# Minibinder variants against a bacterial cupin domain

A strand-borne histidine, accompanied by glutamates and aromatic side chains, marks the site on the target, a bacterial cupin type-2 domain-containing protein. All structures and binding outcomes here come from prediction rather than measurement.

Target sequence: MSKVSSCLPGNLFQNIPDTLPDELFQELLSGDQFKVERIVSRGHTTPSGEWYDQDWDEWVLLLTGAAKLRIEYKKELMELSPGDYLHIPAHQRHRVEWTDPDQNSVWLAIHFKP

Starting 89-residue minibinder: MEEKVEKVLKEHLEKKFQAFLKSGPNANNPADFRRPFSQMLHEALEESKAELGEEYAPVYTQEFFVELFEKQLAIHYKRYLAWKKRAEQ

Modelled complex:
Amino acid sequence: MSKVSSCLPGNLFQNIPDTLPDELFQELLSGDQFKVERIVSRGHTTPSGEWYDQDWDEWVLLLTGAAKLRIEYKKELMELSPGDYLHIPAHQRHRVEWTDPDQNSVWLAIHFKP
Amino acid sequence: MEEKVEKVLKEHLEKKFQAFLKSGPNANNPADFRRPFSQMLHEALEESKAELGEEYAPVYTQEFFVELFEKQLAIHYKRYLAWKKRAEQ
Repeated sequence: MSKVSSCLPGNLFQNIPDTLPDELFQELLSGDQFKVERIVSRGHTTPSGEWYDQDWDEWVLLLTGAAKLRIEYKKELMELSPGDYLHIPAHQRHRVEWTDPDQNSVWLAIHFKP
Repeated sequence: MEEKVEKVLKEHLEKKFQAFLKSGPNANNPADFRRPFSQMLHEALEESKAELGEEYAPVYTQEFFVELFEKQLAIHYKRYLAWKKRAEQ
């Protein structure tokens, strides 16, 4: 059992692979009631006809890049710029409609039990 | 060289998938499974790079992984659904 990573700083903008076949999800920290995650997108979208419908709440912050999200039953597409955040309640269906293909979009996501 | 990379990567992926199943996952639809699967595949990719070394670096192209990801996602989603059905009985 390694203890090496304790109290070491990380950087959300470092160690992003050159190859991103789909959105990259990396758990940074978790406990029984929460998970903290980095997400990296570059032109990736939720496949047509598919929706996220998650058991946990999600609070997500866009740090770089650009994205457009669709929340089921909301009329307008949610356009996000760096610094924007959104709380997506458990079971609120949503999908990624667009992410900027010309740069990495880096997100911080916190999932927590409702 | 691709055959070797694919073999090693799949071995790491299998370990990740078994751990995922033991965690008691509940994905309600394909997108909810796609999310943790993407993490598993990327982790397996990093482990295969570490195991195989720089000689194999040219294999890890975007095209190689897009094809591998799509195929492996479909296979593993079917496996997950079969597991979920048995776990709920």

Binder helix 2 reaches this histidine, target His111. The preceding binder loop runs along target Trp51 to Asp55, and binder helix 4 covers the target loop from Thr19 to Asp22. Each mutant is made from and compared with the reference, the best design so far.

## F69Y

Binder Phe69, in helix 4, rests against target Pro21 and Asp22. If F69Y is introduced, binding is predicted to stay about the same, and the reference stands. Tyrosine keeps this packing and hydrogen-bonds to Asp22. That gain may be offset as binder Arg34 stops packing against Asp22 and binder Gln62 loses its hydrogen bond to the target Leu20 backbone.

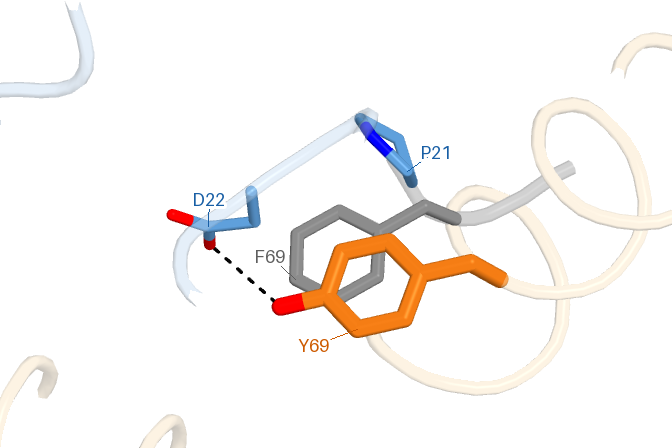
F69Y is shown with the old side chain gray, the new one orange, and target Pro21 and Asp22 blue. In every panel, a dashed line is a polar contact in that particular model; only those that persist from model to model count as bonds in the text.

## T61N

Binder Thr61, in a loop, grazes target Thr19. As a variant of the reference, T61N is predicted to be about equally effective and is not retained. Asparagine is just as peripheral, which may explain the tolerance, although binder Gln62 loses its bond to target Leu20.

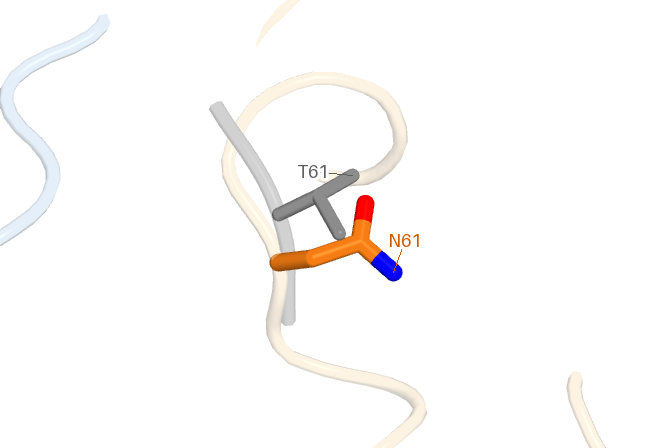
T61N is shown, with no target residue close enough to draw.

## R35V

Binder Arg35, in helix 2, lies against target Phe25 and Tyr52, forms salt bridges with Glu37 and Glu58, and hydrogen-bonds to His111. The R35V mutant is predicted to bind less strongly than the reference and is set aside. It has no reliable placement on the target, probably because short, nonpolar valine cannot replace those polar interactions.

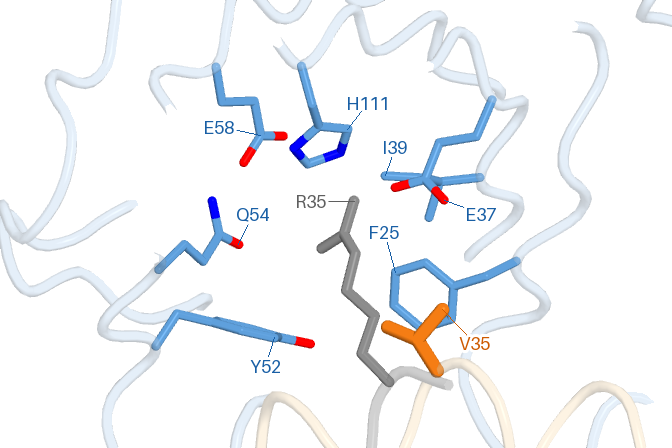
R35V is shown with target Phe25, Glu37, Tyr52, Glu58 and His111.

## E46K

Binder Glu46, in helix 2, makes no lasting target contact. With E46K, binding is expected to weaken, so the reference stays. The bound arrangement becomes uncertain. Charge reversal might disturb local electrostatics, but the contacts do not explain the result.

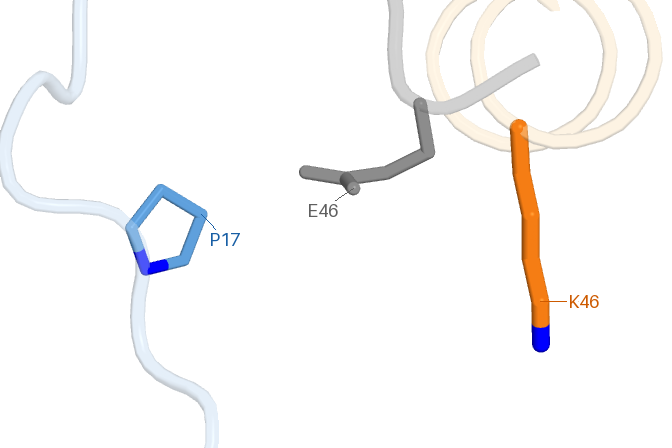
E46K is shown with target Pro17.

## R35F

R35F puts an aromatic ring in place of the binder arginine that pairs with target Glu37 and Glu58. The mutant is a weaker predicted binder and is dropped. No dependable complex emerges. Phenylalanine could suit target Phe25 and Tyr52, but presumably leaves the glutamates without a partner.

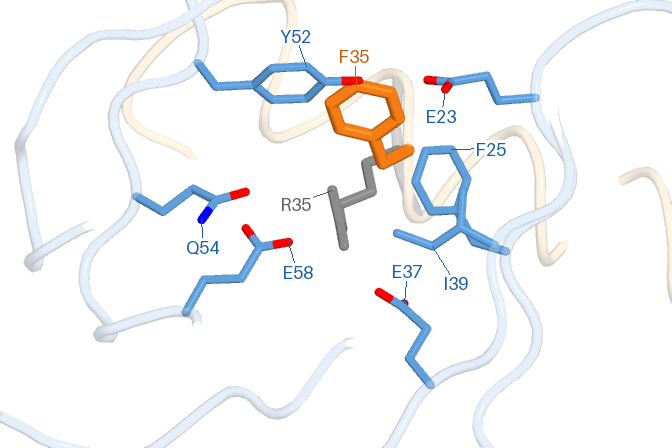
R35F is overlaid on the reference pose, with target Phe25, Glu37, Tyr52 and Glu58.

## H42R

Binder His42, in helix 2, sits against target Pro21 and Leu24. The H42R mutant is modelled as binding less strongly and is not kept. Its position on the target is unresolved. A long, charged side chain may fit this nonpolar patch less well than a compact ring.

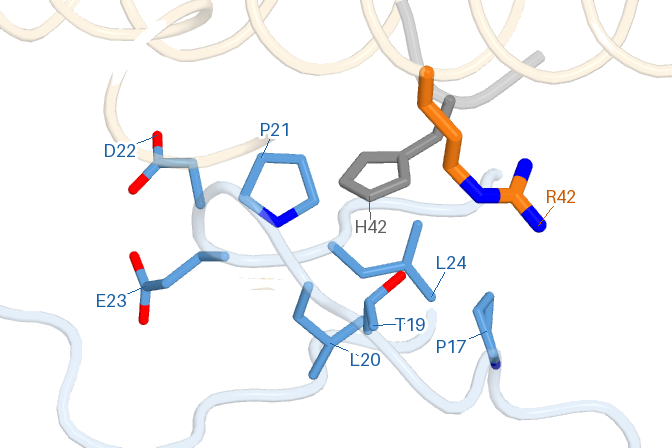
H42R is shown with target Pro21, Asp22, Glu23 and Leu24.

## D32Q

Binder Asp32, in helix 2, contacts target Asp53 and hydrogen-bonds to its backbone. If D32Q is introduced, predicted binding weakens, and the reference stands. The mutant cannot be placed with confidence. Glutamine is longer and neutral, and may miss the geometry of that backbone bond.

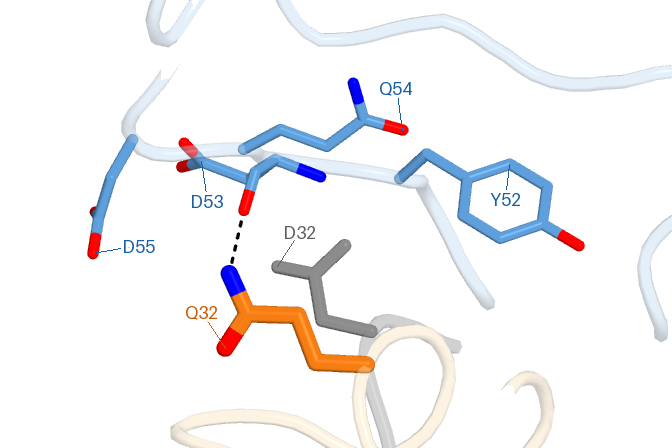
D32Q is shown with target Tyr52 through Asp55.

## N29W

Binder Asn29, in the loop before helix 2, hydrogen-bonds to the backbone of target Trp51. N29W is computed to be a weaker binder and is discarded. No clear binding mode results, perhaps because the bulky indole cannot fit so close to the target backbone.

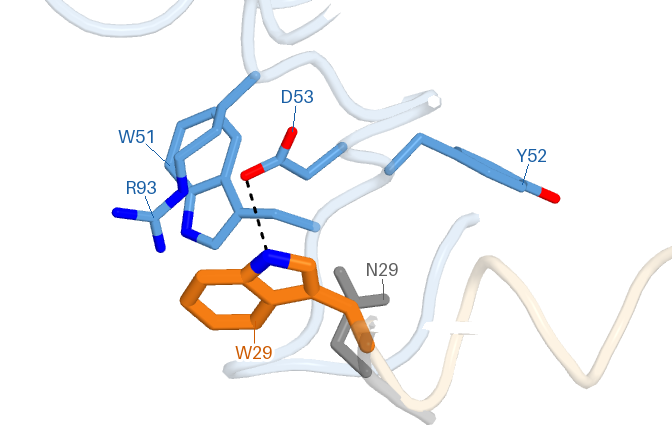
N29W is shown with target Trp51, Tyr52, Asp53 and Arg93.

## A31Y

Binder Ala31, in helix 2, nestles against target Tyr52. The A31Y mutant is expected to bind less strongly than the reference, so alanine stays. The new contacts are uncertain, but a large ring plausibly crowds a space suited to a methyl group.

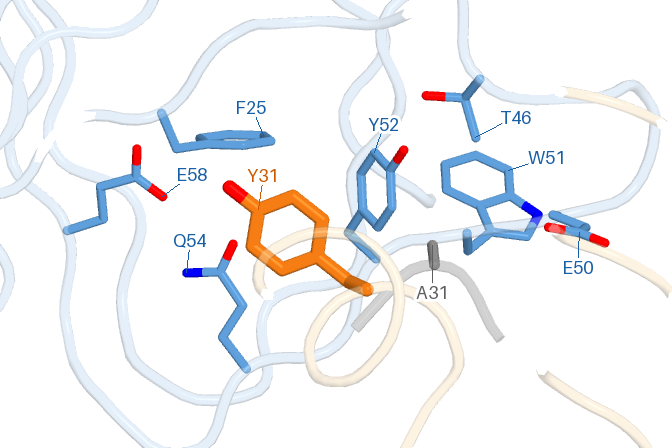
A31Y is shown with target Thr46, Glu50, Trp51 and Tyr52.

## R35H

R35H substitutes histidine for the binder arginine that reaches target Glu37, Glu58 and His111. With this change, binding is predicted to weaken, and arginine is kept. The complex is poorly defined. Though polar, histidine is shorter and mostly neutral, so it probably cannot bridge the glutamates.

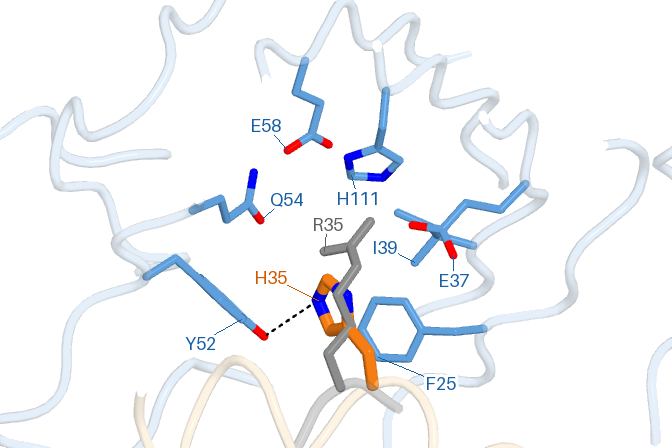
R35H is shown with target Phe25, Glu37, Tyr52, Glu58 and His111.

## L45I

Binder Leu45, in helix 2, has no consistent contact with the target. L45I is a far stronger predicted binder and becomes the reference. Isoleucine only brushes target Pro21, and binder Arg34 stops packing against target Asp22. These contacts do not explain so large a gain, though branching nearer the backbone may alter how the binder's helices settle together.

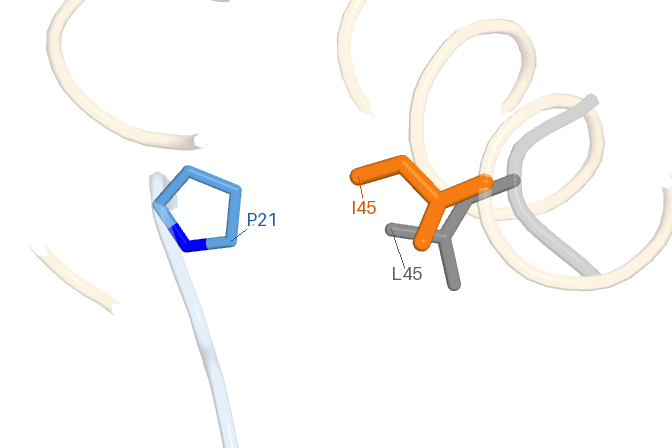
L45I is shown with target Pro21.

## E46G

In the new reference, binder Glu46 lightly touches target Pro17. The E46G mutant is predicted to bind more strongly and is carried forward. Glycine has no stable target contact. Elsewhere, binder Asn28 gains packing against target Asp53 and hydrogen bonds to its backbone and to Asp55, while binder Pro30 leaves target Glu50. Given the earlier lysine result, removing a long side chain may help the binder seat itself.

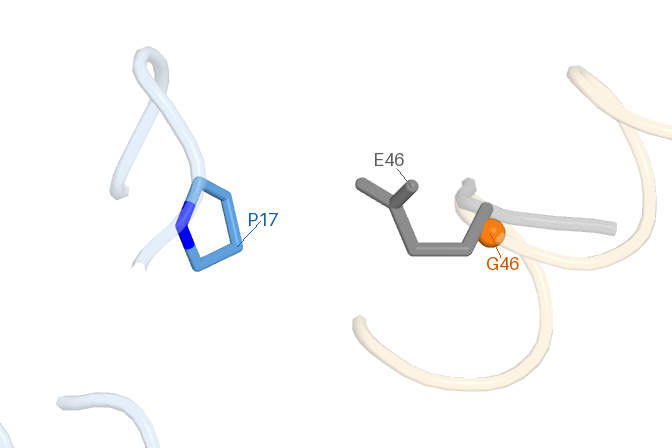
E46G is shown with target Pro17.

## R35I

Binder Arg35 still engages target Phe25, Tyr52, Glu37, Glu58 and His111. If R35I is introduced, modelled binding weakens sharply, and the change is rejected. Isoleucine keeps the aromatic packing but none of the polar bonds, suggesting that packing alone is insufficient. Binder Asn28, Ala31 and Asp32 also lose contacts, although binder Gln62 gains packing against target Leu20.

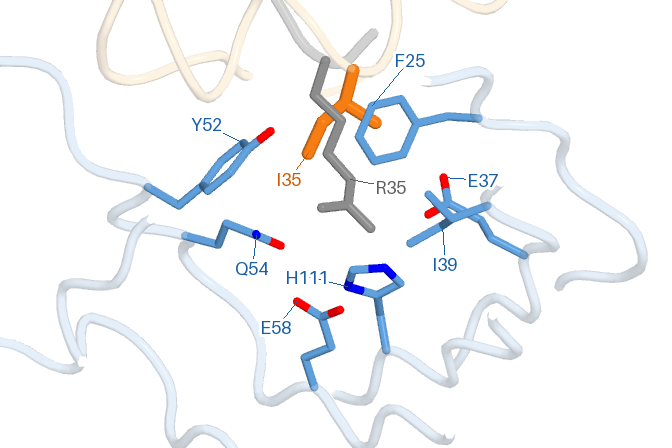
R35I is shown with target Phe25, Glu37, Tyr52, Glu58 and His111.

## N29T

N29T replaces the binder asparagine that bonds to the target Trp51 backbone. The mutant is predicted to be a stronger binder and becomes the reference. Threonine preserves the hydrogen bond and adds packing against Trp51, probably because it is small and polar yet carries a methyl group. Binder Ala31 loses a backbone hydrogen bond to target Glu50, and binder Asp32 its packing against target Tyr52.

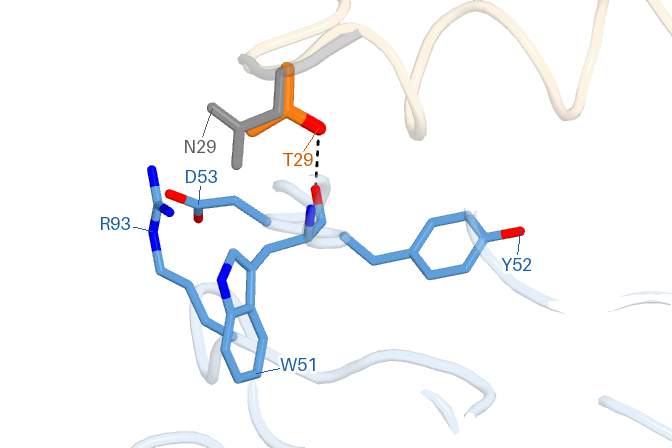
N29T is shown with target Trp51, Tyr52, Asp53 and Arg93.

## R35L

Binder Arg35 now hydrogen-bonds to target Gln54 in addition to its earlier contacts. The R35L mutant is computed to bind far less strongly and is not retained. Leucine still meets target Phe25 and Tyr52, so the missing salt bridges and hydrogen bonds are the likely cause. Binder Ser38 also loses its packing against Phe25, and binder His42 trades target Pro21 for Pro17.

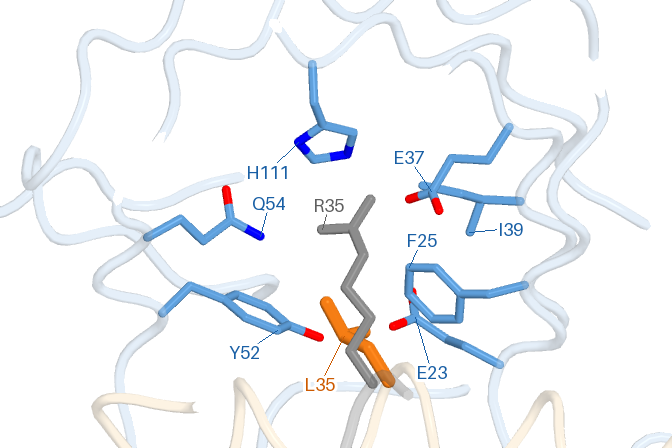
R35L is shown with target Phe25, Glu37, Tyr52, Gln54 and His111.

## N26L

Binder Asn26, in the loop before helix 2, hydrogen-bonds to target Asp55. With N26L, binding is expected to weaken, and the reference stands. Leucine merely skims Asp55 and cannot bond to its carboxylate, a loss that apparently outweighs the renewed packing of binder Asp32 against target Tyr52.

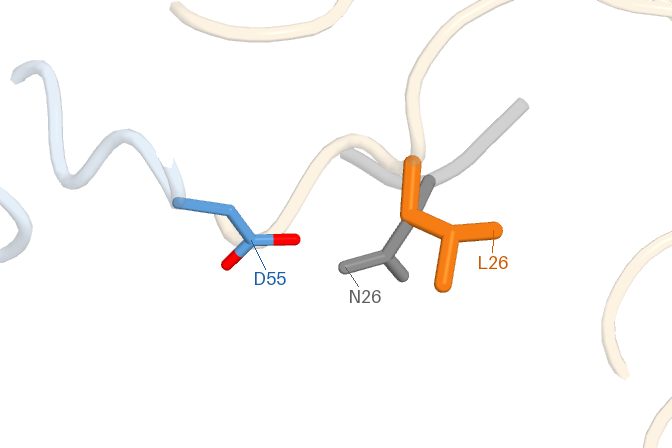
N26L is shown with target Asp55.

## W83Y

Binder Trp83, in helix 4, makes no persistent target contact. W83Y is predicted to be about as effective as the reference and is not adopted. Tyrosine likewise stays clear of the target, which probably explains the tolerance, although binder His42 gains a hydrogen bond to the target Asp22 backbone.

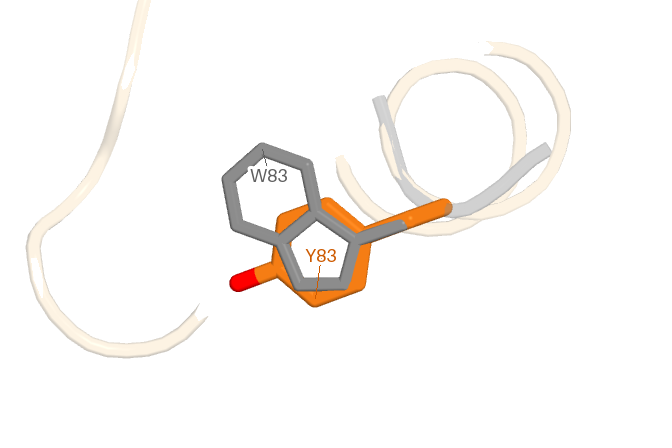
W83Y is shown, with no target residue close enough to draw.

## N29T/L45I/E46G

The best design overall carries N29T/L45I/E46G. It is predicted to bind far more strongly than the starting design, through a confidently modelled interface.

Final sequence: MEEKVEKVLKEHLEKKFQAFLKSGPNANTPADFRRPFSQMLHEAIGESKAELGEEYAPVYTQEFFVELFEKQLAIHYKRYLAWKKRAEQ

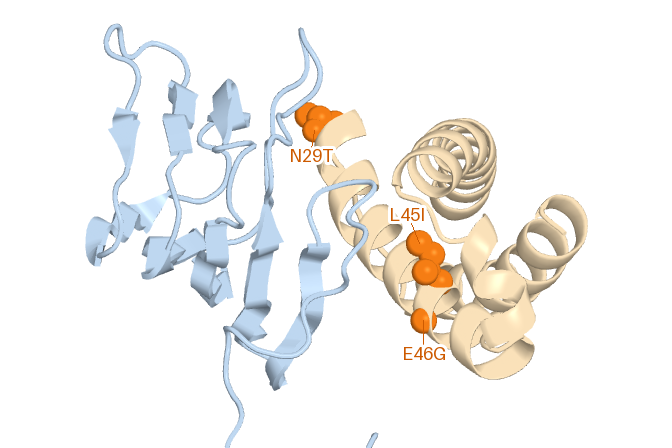
The final complex is shown with the target pale blue, the binder pale orange, and the N29T/L45I/E46G changes as orange spheres.

## What the target asks of a binder

The predictions favor arginine at binder position 35, where it pairs with target Glu37 and Glu58, bonds to Gln54 and His111, and lies against Phe25 and Tyr52. Along target Trp51 to Asp55, they favor compact hydrogen-bonding groups, as in binder Asn26, Thr29 and Asp32, with a small alanine at 31. Binder Asn28 also bonds here but is untested.

Around target Pro21, they favor binder His42 and an aromatic ring at 69, with isoleucine at 45 and glycine at 46, whose benefits appear indirect. Binder positions 61 and 83 tolerate the conservative changes tried. The predictions disfavor aliphatic, aromatic or histidine replacements at binder position 35, bulky rings at 29 and 31, leucine at 26, glutamine at 32, arginine at 42 and lysine at 46.